# Matching a small β-sheet to a mixed surface on a bacterial phosphatase

The target is D,D-heptose 1,7-bisphosphate phosphatase from Bacteroidota, an enzyme that helps make the heptose used in bacterial lipopolysaccharide. The chosen site is chemically mixed. An exposed β-strand offers its backbone for pairing, two tyrosines and several alanines provide nonpolar surface, and helices bring in polar side chains and a scatter of positive charge. A binder has to satisfy all of these at once, using one face of a small sheet. The starting point was an 84-residue minibinder. Everything here, structures and outcomes alike, was computed; no protein was made or tested, so binding effects are predictions.

Target sequence: MTKHKAVFLDRDGVLNVERGDYTYLPEDFVLEYKVPEAVALLKQNNFLLIVVTNQGGLAKKLFTRAQMLACHSKLQQNCNNLIDAIYYAPAHPSVSASLARKPDSLMLEKALAKFNINPEASWLVGDQLRDMHAAEKVQVKGILVGPHPPGTYIMQVTNLWEATQIILNQA

Starting binder sequence: MKLQIFLVEDDDGYEVVRFLTEVEVKSVEEIIEAVNKAAREKGLPPDAKIVGVNVDLDKKVRIASVTYEDKNGKKYRAYAHVFN

The two are predicted to dock like this:
């Protein structure tokens, strides 16, 4: 039985512009450079697209589930509903411990099992080293994006569009 | 009115959102029926029953949702983002 390949995507700083604060209003949820184009191109190349996002603001009661879901609906609308699943970790270390919260890999482990994904054929694109650490725990290759000093991670580019070109060139 | 309909599942202490379908309805009264139909066709276990309904069409959040519970107490939520 052939396993699927996937790109795991962080939300903030990868799909939507990082604001330095919680993003929970649709008007504040602004897509990063060429995100719809990257999502479409990855789907055209037979990747499952699975978002994995820490949303500790839910546990801290800084925003509601409905507000977060409205942001996720805006994301899907702009991406033509091509994202296959969105996993979110509502816990925050200031409230409770959770293995779902990155850098722990539970969201990735759940998605790998649920969607029958080959981790070695799959990638994670994230904007923080905790994303890279979560991917490493499950043998998924990580690409770090965002405004980091050169050499912060072995595979490092500016944004998802550039990460997509790397992924498709190494297919 | 266009609806983009999603299913939210509890997966061992975190939630997974999946797109189900996009449909058009003619009235607010049709929204919950459409959400329930999509959920039952595409992800809901057959023994799940409705335990909550909410329609919020304000300018900031335009979501309608149905909350379900199966016989084992596992909860599900289906929702639609509502567009004109």
């Amino acid at each position: 039985m052939t396993k699927h390949k996937a790109v795991f995507l962080d939300r903030d700083g990868v799909l939507n512009v990082e604001r330095g604060d919680y993003t929970y209003l649709p008007e504040d949820f602004v897509l990063e450079y060429k995100v719809p184009e990257a999502v479409a191109l990855l789907k055209q190349n037979n990747f499952l697209l699975i978002v994995v996002t820490n949303q500790g603001g839910l546990a801290k009661k800084l925003f509601t589930r409905a507000q977060m879901l409205a942001c996720h609906s805006k994301l899907q609308q702009n991406c033509n509903n091509l994202i296959d699943a969105i996993y979110y970790a509502p816990a925050h270390p200031s409230v409770s411990a959770s293995l779902a919260r990155k850098p722990d890999s539970l969201m990735l482990e759940k998605a790998l099992a649920k969607f029958n994904i080959n981790p070695e054929a799959s990638w994670l694109v994230g904007d923080q080293l905790r994303d890279m650490h979560a991917a490493e725990k499950v043998q998924v290759k990580g690409i770090l994006v965002g405004p980091h000093p050169p050499g912060t991670y072995i595979m490092q580019v500016t944004n998802l569009w550039e990460a997509t070109q790397i992924i498709l060139n190494q297919a | 009115m266009k609806l983009q309909i999603f299913l939210v599942e509890d997966d061992d202490g975190y939630e997974v959102v999946r797109f189900l379908t996009e449909v058009e309805v003619k009235s607010v009264e049709e929204i919950i029926e459409a959400v329930n139909k999509a959920a039952r066709e595409k992800g809901l276990p057959p023994d799940a029953k409705i335990v909550g309904v909410n329609v919020d069409l304000d300018k900031k959040v335009r979501i309608a949702s149905v909350t379900y519970e199966d016989k084992n107490g596992k909860k599900y939520r289906a929702y639609a983002h509502v567009f004109n």

In the starting model, binder strand 2 ran beside the target strand containing I86 and Y88, with backbone hydrogen bonds from E15 and V17. Binder strands 1 and 5 faced target helices carrying R65, L69, S73 and Q77. Most candidates carried two replacements, each made in the parent sequence, meaning the best design up to that point.

## The paired strand

The first candidate combined V to I at position 17 with F to D at position 19, both on binder strand 2. V17 made a backbone hydrogen bond to target I86, while F19 rested against target N81. The pair was predicted to be strongly deleterious, and the parent sequence stayed in place. The model could not settle on a placement for this candidate, so there were no new contacts to read. One plausible factor is the loss of a large nonpolar ring to a charged side chain at position 19.

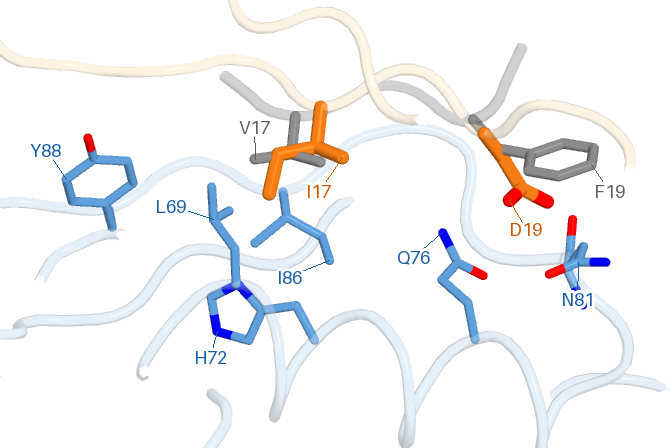
V to I at position 17 and F to D at position 19, near target L69, N81, I86 and Y88, with the old side chains in gray, the new ones in orange and the target in blue. Here and below, any dashes link polar atoms that lie close in one sampled model; the text goes by what most predictions agree on, which may be fewer bonds.

## Strand 1, the loop and the sheet's outer positions

The next candidate carried F to Q at position 6 and D to Y at position 11, both on strand 1. F6 had lain against target S73 and Q76; D11 had only grazed Y87 and K110. This candidate was predicted to bind more tightly, and it became the parent sequence. Q6 now hydrogen-bonded to S73 and to the backbone of L69, whereas Y11 made only marginal contact with K114. An amide probably suits this polar stretch of helix, though the pair was not separated.

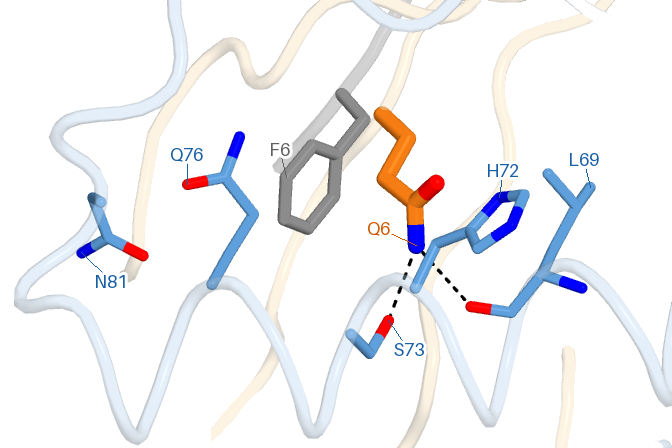
F to Q at position 6, beside target L69, S73 and Q76.

A further candidate returned Q to F at position 6 and added G to K at position 13, in the loop between strands 1 and 2. Q6 held the hydrogen bonds just described, and G13 sat at the fringe of target A89, P90, S98 and A100. By the model, this version was far less likely to bind, and the parent sequence was kept. No reliable interface was predicted. Since F6 had been accommodated in the starting design, the bulky, charged lysine is a reasonable suspect, but not a proven one.

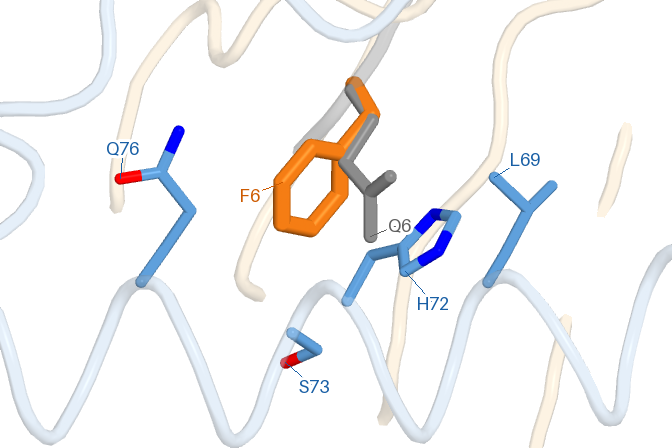
Q to F at position 6, beside target L69, S73 and Q76.

Then came R to Y at position 18, on strand 2, with F to I at position 83, on strand 5. R18 lightly touched target D84 and A85; F83 lay against Q77. Predicted affinity decreased sharply, and the pair was dropped. With no dependable placement, the contacts cannot say which replacement did the damage. Isoleucine does offer less surface than phenylalanine to cover the glutamine.

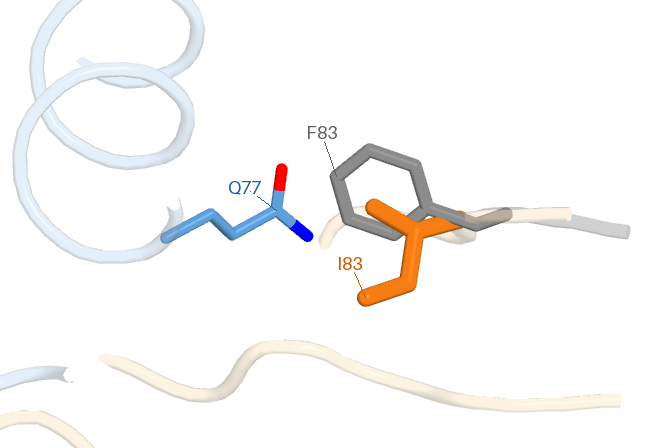
F to I at position 83, laid onto the earlier design's pose beside target Q77.

## The aromatic contact at Y87

Binder Y14, at the start of strand 2, had the broadest set of contacts in the parent sequence: target Y87, A100, L106, M107 and K110. One candidate changed Y to H at this position, together with V to I at position 8, a strand 1 residue resting on L69. It was predicted to be strongly deleterious and was not carried forward. The model again gave no trustworthy pose. Histidine is smaller and more polar than tyrosine, which may have left this largely nonpolar patch poorly filled.

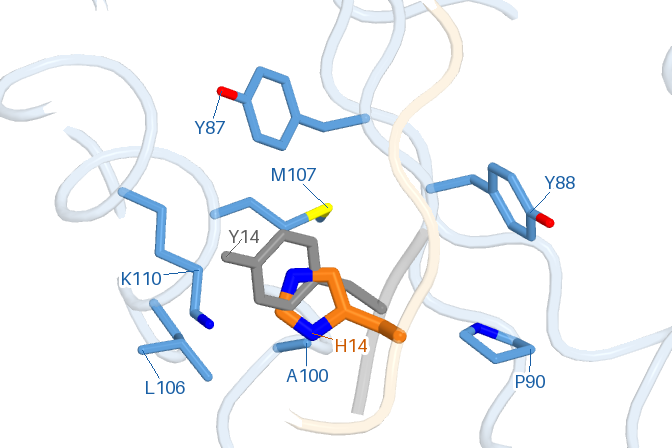
Y to H at position 14, among target Y87, A100, L106, M107 and K110.

Another candidate placed V at position 14 instead of Y, alongside F to N at position 19, where the phenylalanine covered target Q76 and N81. This too was much less likely to bind, by the model, and the parent sequence stood. No settled interface emerged. Valine is nonpolar but small and lacks a ring, so lost size and aromaticity may have mattered; the simultaneous loss of F19 keeps that uncertain.

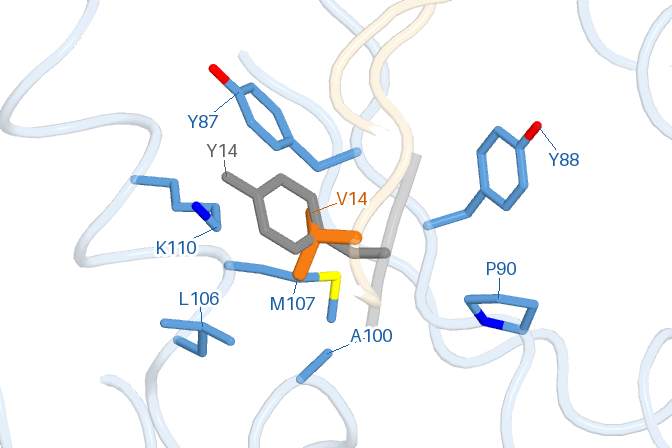
Y to V at position 14, among target Y87, A100, L106, M107 and K110.

## Charge around R65, and the middle of strand 2

Attention next fell on two binder residues near target R65: E to S at position 15, on strand 2, and R to E at position 77, on strand 5. E15 formed a salt bridge with R65 and both contacted and hydrogen-bonded to Y88. R77 placed a second positive charge close to R65. Together the replacements were predicted to be highly beneficial, and this candidate became the parent sequence. E77 took up a salt bridge with R65, D10 formed another, and S15 kept its backbone hydrogen bond to Y88. Replacing like charges with opposite ones is the likeliest reason, although the share owed to S15 is unknown.

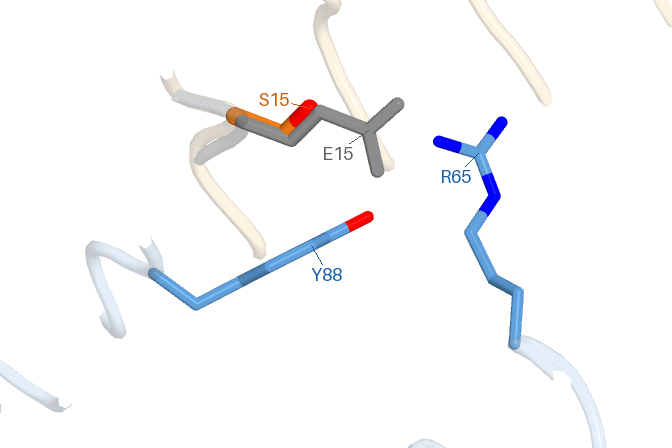
E to S at position 15, beside target R65 and Y88.

The following candidate paired Y to R at position 14 with V to P at position 16, on strand 2, where the valine touched target Y87. Predicted affinity fell heavily, and the parent sequence remained. No confident interface was available to inspect. Proline cannot donate a backbone hydrogen bond and often disrupts strands, while arginine brings positive charge near K110; either could have contributed.

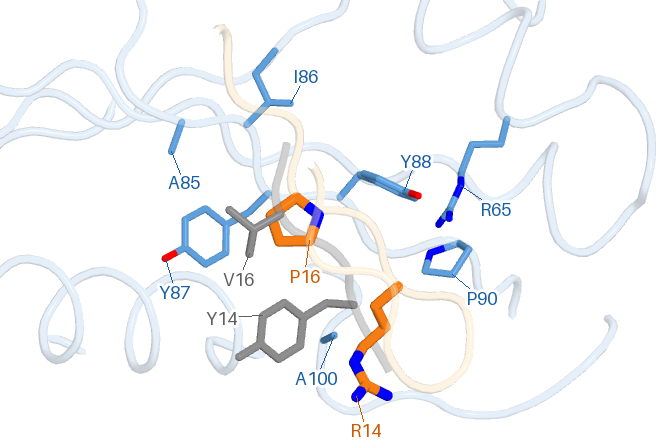
Y to R at position 14 and V to P at position 16, laid onto the earlier design's pose near target I86, Y87, Y88 and A100.

Position 16 was also changed from V to E, this time with Q to F at position 6. In the parent sequence, Q6 hydrogen-bonded to the backbone of target L69, and V16 again touched Y87. The result was predicted to be neutral, so the parent sequence was retained. E16 gained a salt bridge with K114 and a hydrogen bond to Y87, while F6 rested on S73 and Q76. These gains may have been offset by the lost hydrogen bond at position 6.

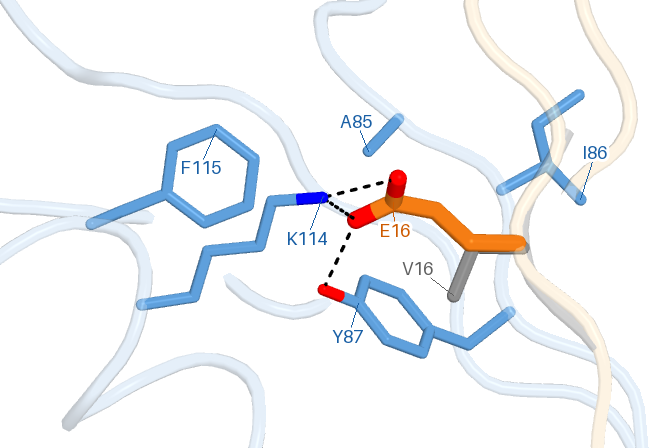
V to E at position 16, beside target Y87 and K114.

## The alanine-lined helix and strand 5

The next pair sat at the sheet's edge: V to L at position 61, in a loop, and I to H at position 63, on strand 4. V61 touched target A70, while I63 had no lasting contact. The candidate was predicted to bind more tightly and became the parent sequence. L61 reached A66 and Q67, and H63 also met A66. The longer leucine probably covers the helix better, but the histidine's contribution was not isolated.

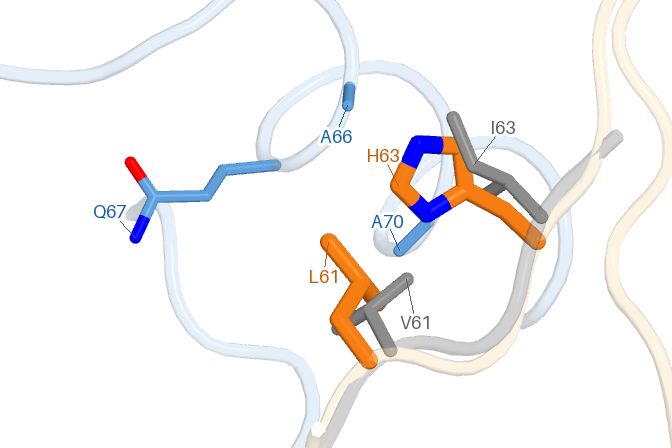
V to L at position 61 and I to H at position 63, beside target A66, Q67 and A70.

On strand 5, one candidate restored R in place of E at position 77 and changed F to L at position 83. E77 held its salt bridge with target R65, and F83 lay against Q77. It was less likely to bind, by the model, and was set aside. L83 still met Q77, but R77 faced R65 with the same charge, and V8 lost its contact with that arginine. Charge repulsion is the simplest explanation.

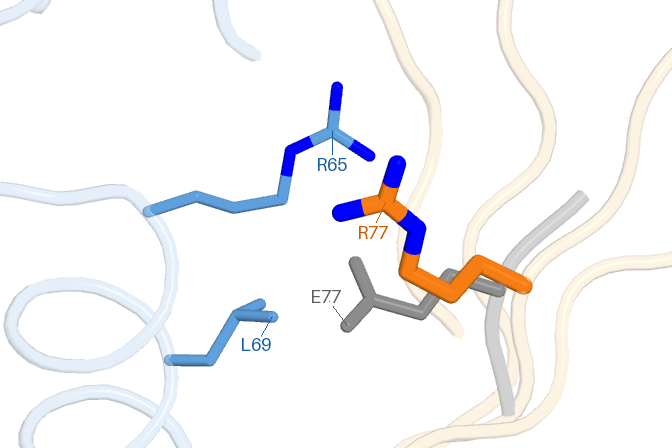
E to R at position 77, beside target R65 and L69.

## The polar rim and its nonpolar neighbors

The next candidate changed Q to R at position 4, on strand 1, and Y to F at position 79, on strand 5. Q4 hydrogen-bonded to target S73, including its backbone, and to N81; Y79 covered A66 and L69. The pair made no appreciable difference to predicted binding, and the parent sequence was kept. R4 retained hydrogen bonds to S73 and N81, and F79 preserved the nonpolar contacts. That fits two replacements that kept the main character of each position.

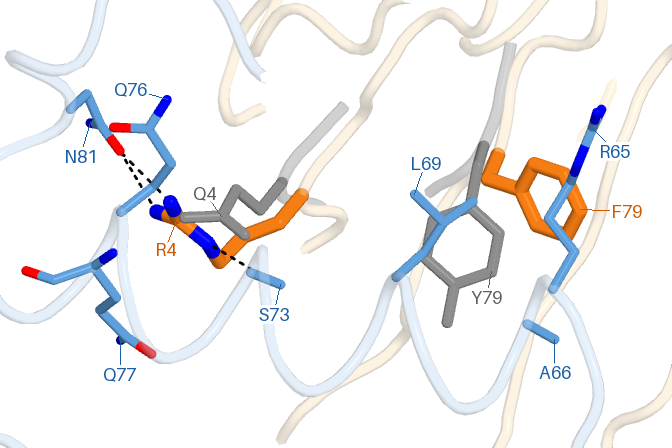
Q to R at position 4 and Y to F at position 79, near target A66, L69, S73 and N81.

Two strand 2 residues changed next: S to Q at position 15 and V to T at position 17. S15 paired with target Y88 through its backbone; V17 paired with I86 in the same way and also covered L69 and Y88. The candidate was predicted to bind more weakly and was not adopted. Both backbone hydrogen bonds survived, and Q15 even reached P90, but T17 lost its side-chain contacts with L69 and Y88. Threonine's greater polarity may explain that loss.

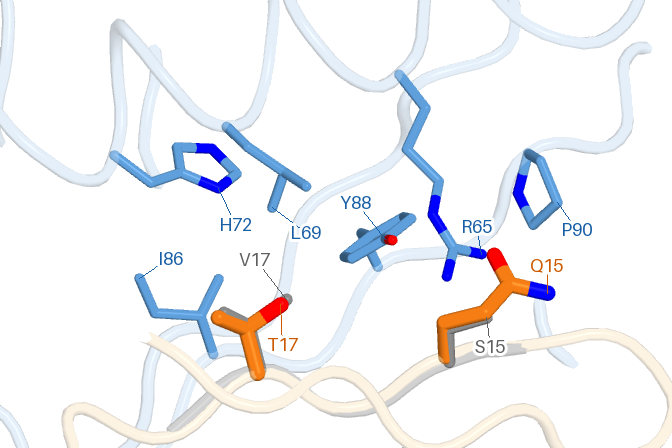
S to Q at position 15 and V to T at position 17, near target L69, I86, Y88 and P90.

Another candidate combined D to K at position 10, on strand 1, with L to M at position 61. D10 formed a salt bridge with target R65, and L61 covered A66 and Q67. The change was predicted to be deleterious, leaving the parent sequence in place. K10 now set like charge against R65, a probable cost. M61 shifted toward P26 and A70 while keeping Q67, so its own effect is harder to judge.

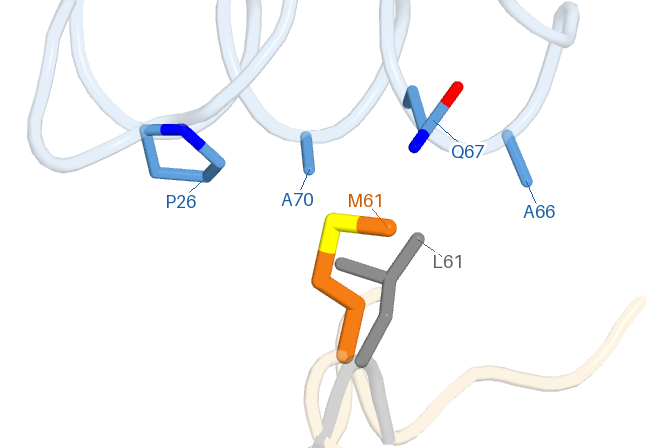
L to M at position 61, beside target P26, A66, Q67 and A70.

Q to N at position 4 was then joined with S to E at position 15. Q4 held the hydrogen bonds to target S73 and N81, and S15 the backbone link to Y88. Predicted affinity decreased severely, and the parent sequence was retained. N4 kept only one hydrogen bond, to S73. E15 regained a salt bridge with R65, yet D10 lost its own. The shorter asparagine may reach less well, but the contacts do not fully explain so large a drop.

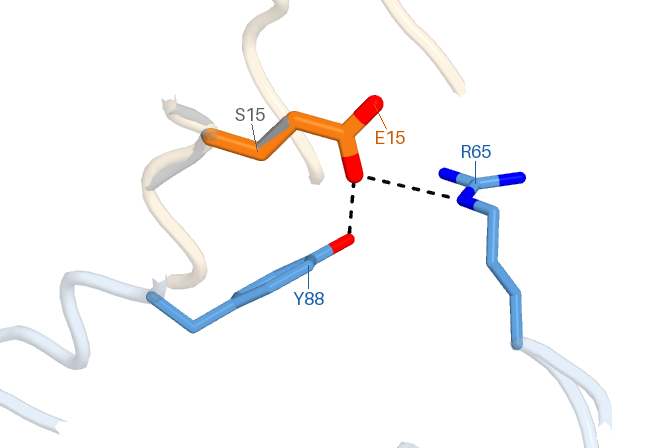
S to E at position 15, beside target R65 and Y88.

The following candidate put D in place of Q at position 4 and K in place of E at position 77. The parent residues supplied the hydrogen bonds to target S73 and N81 and the salt bridge with R65. This version was predicted to bind more weakly and was passed over. D4 kept only a hydrogen bond to S73, while K77 sat near R65 with matching charge. The positive pair is a likely contributor, as it was with arginine at position 77.

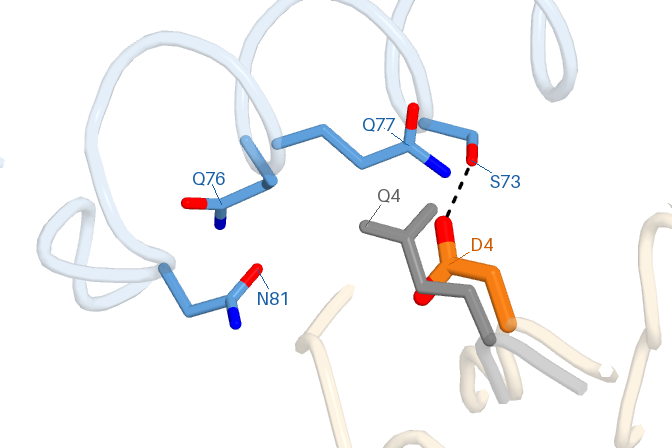
Q to D at position 4, beside target S73, Q77 and N81.

One more candidate brought F to I at position 19 and Y to R at position 79. F19 lay against target N81; Y79 covered A66 and L69. By the model, binding was far less likely, and the parent sequence was unchanged. I19 touched Q76 and N81, and R79 still met A66 and L69, but Q6 lost its hydrogen bond to the L69 backbone. A charged side chain against nonpolar surface may be costly, though the contacts only partly account for the size of the drop.

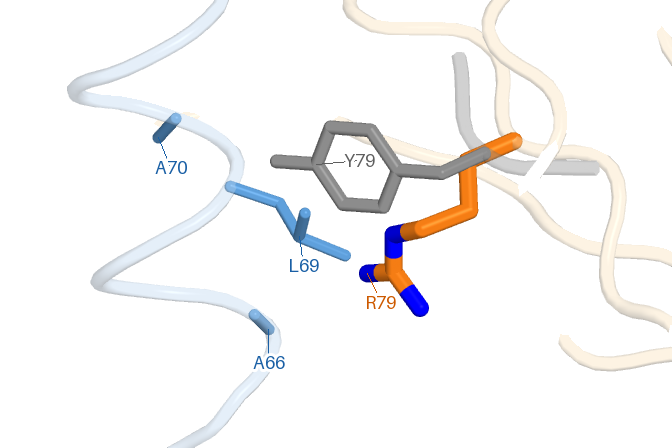
Y to R at position 79, beside target A66, L69 and A70.

The best design overall was therefore the parent sequence established by the replacements at positions 61 and 63. It also carried Q6, Y11, S15 and E77, and was predicted to bind far better than the starting design.

Final binder sequence: MKLQIQLVEDYDGYSVVRFLTEVEVKSVEEIIEAVNKAAREKGLPPDAKIVGVNVDLDKKLRHASVTYEDKNGKKYEAYAHVFN

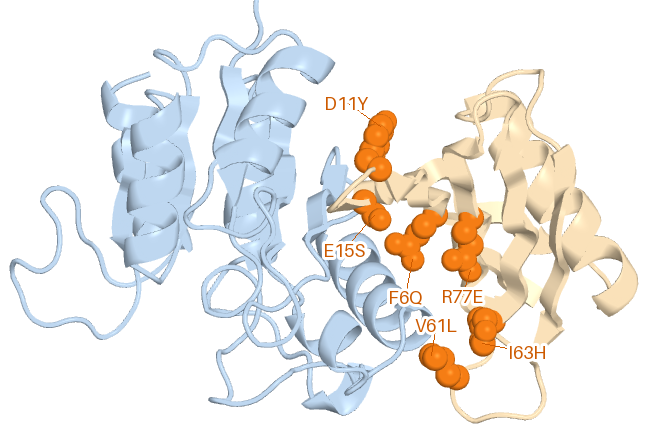
The whole final complex, with the target in pale blue, the binder in pale orange and the side chains that differ from the start shown as orange spheres.

## What this target wants from a binder

The predictions favor a binder strand paired with the target strand at I86 and Y88, through the backbones of positions 15 and 17. Position 17 appears to want a compact nonpolar side chain such as valine; both isoleucine and threonine appeared only in losing pairs. Position 15 did well as serine, while glutamine and glutamate came with losses.

Y14 is best kept. Histidine, valine and arginine all accompanied large predicted losses, consistent with a need for a broad aromatic side chain against Y87, A100, M107 and K110, although every test included a second change. F19 likewise has no demonstrated substitute.

Near R65, negative charge is favored at positions 10 and 77, and lysine or arginine is best avoided there. More acid is not automatically better, as glutamate at position 15 showed. Position 16 tolerated glutamate, which can reach K114, but proline is a poor risk in a pairing strand.

Along the helices, glutamine at position 4 suits S73 and N81. Arginine was tolerated there, whereas asparagine and aspartate appeared in weaker candidates. Position 6 accepted either glutamine or phenylalanine in some settings. Leucine at position 61 and an aromatic ring at position 79 suit the nonpolar surface around A66 and L69, with arginine at position 79 a likely liability. Because these replacements were made in pairs, the lessons about single positions remain provisional.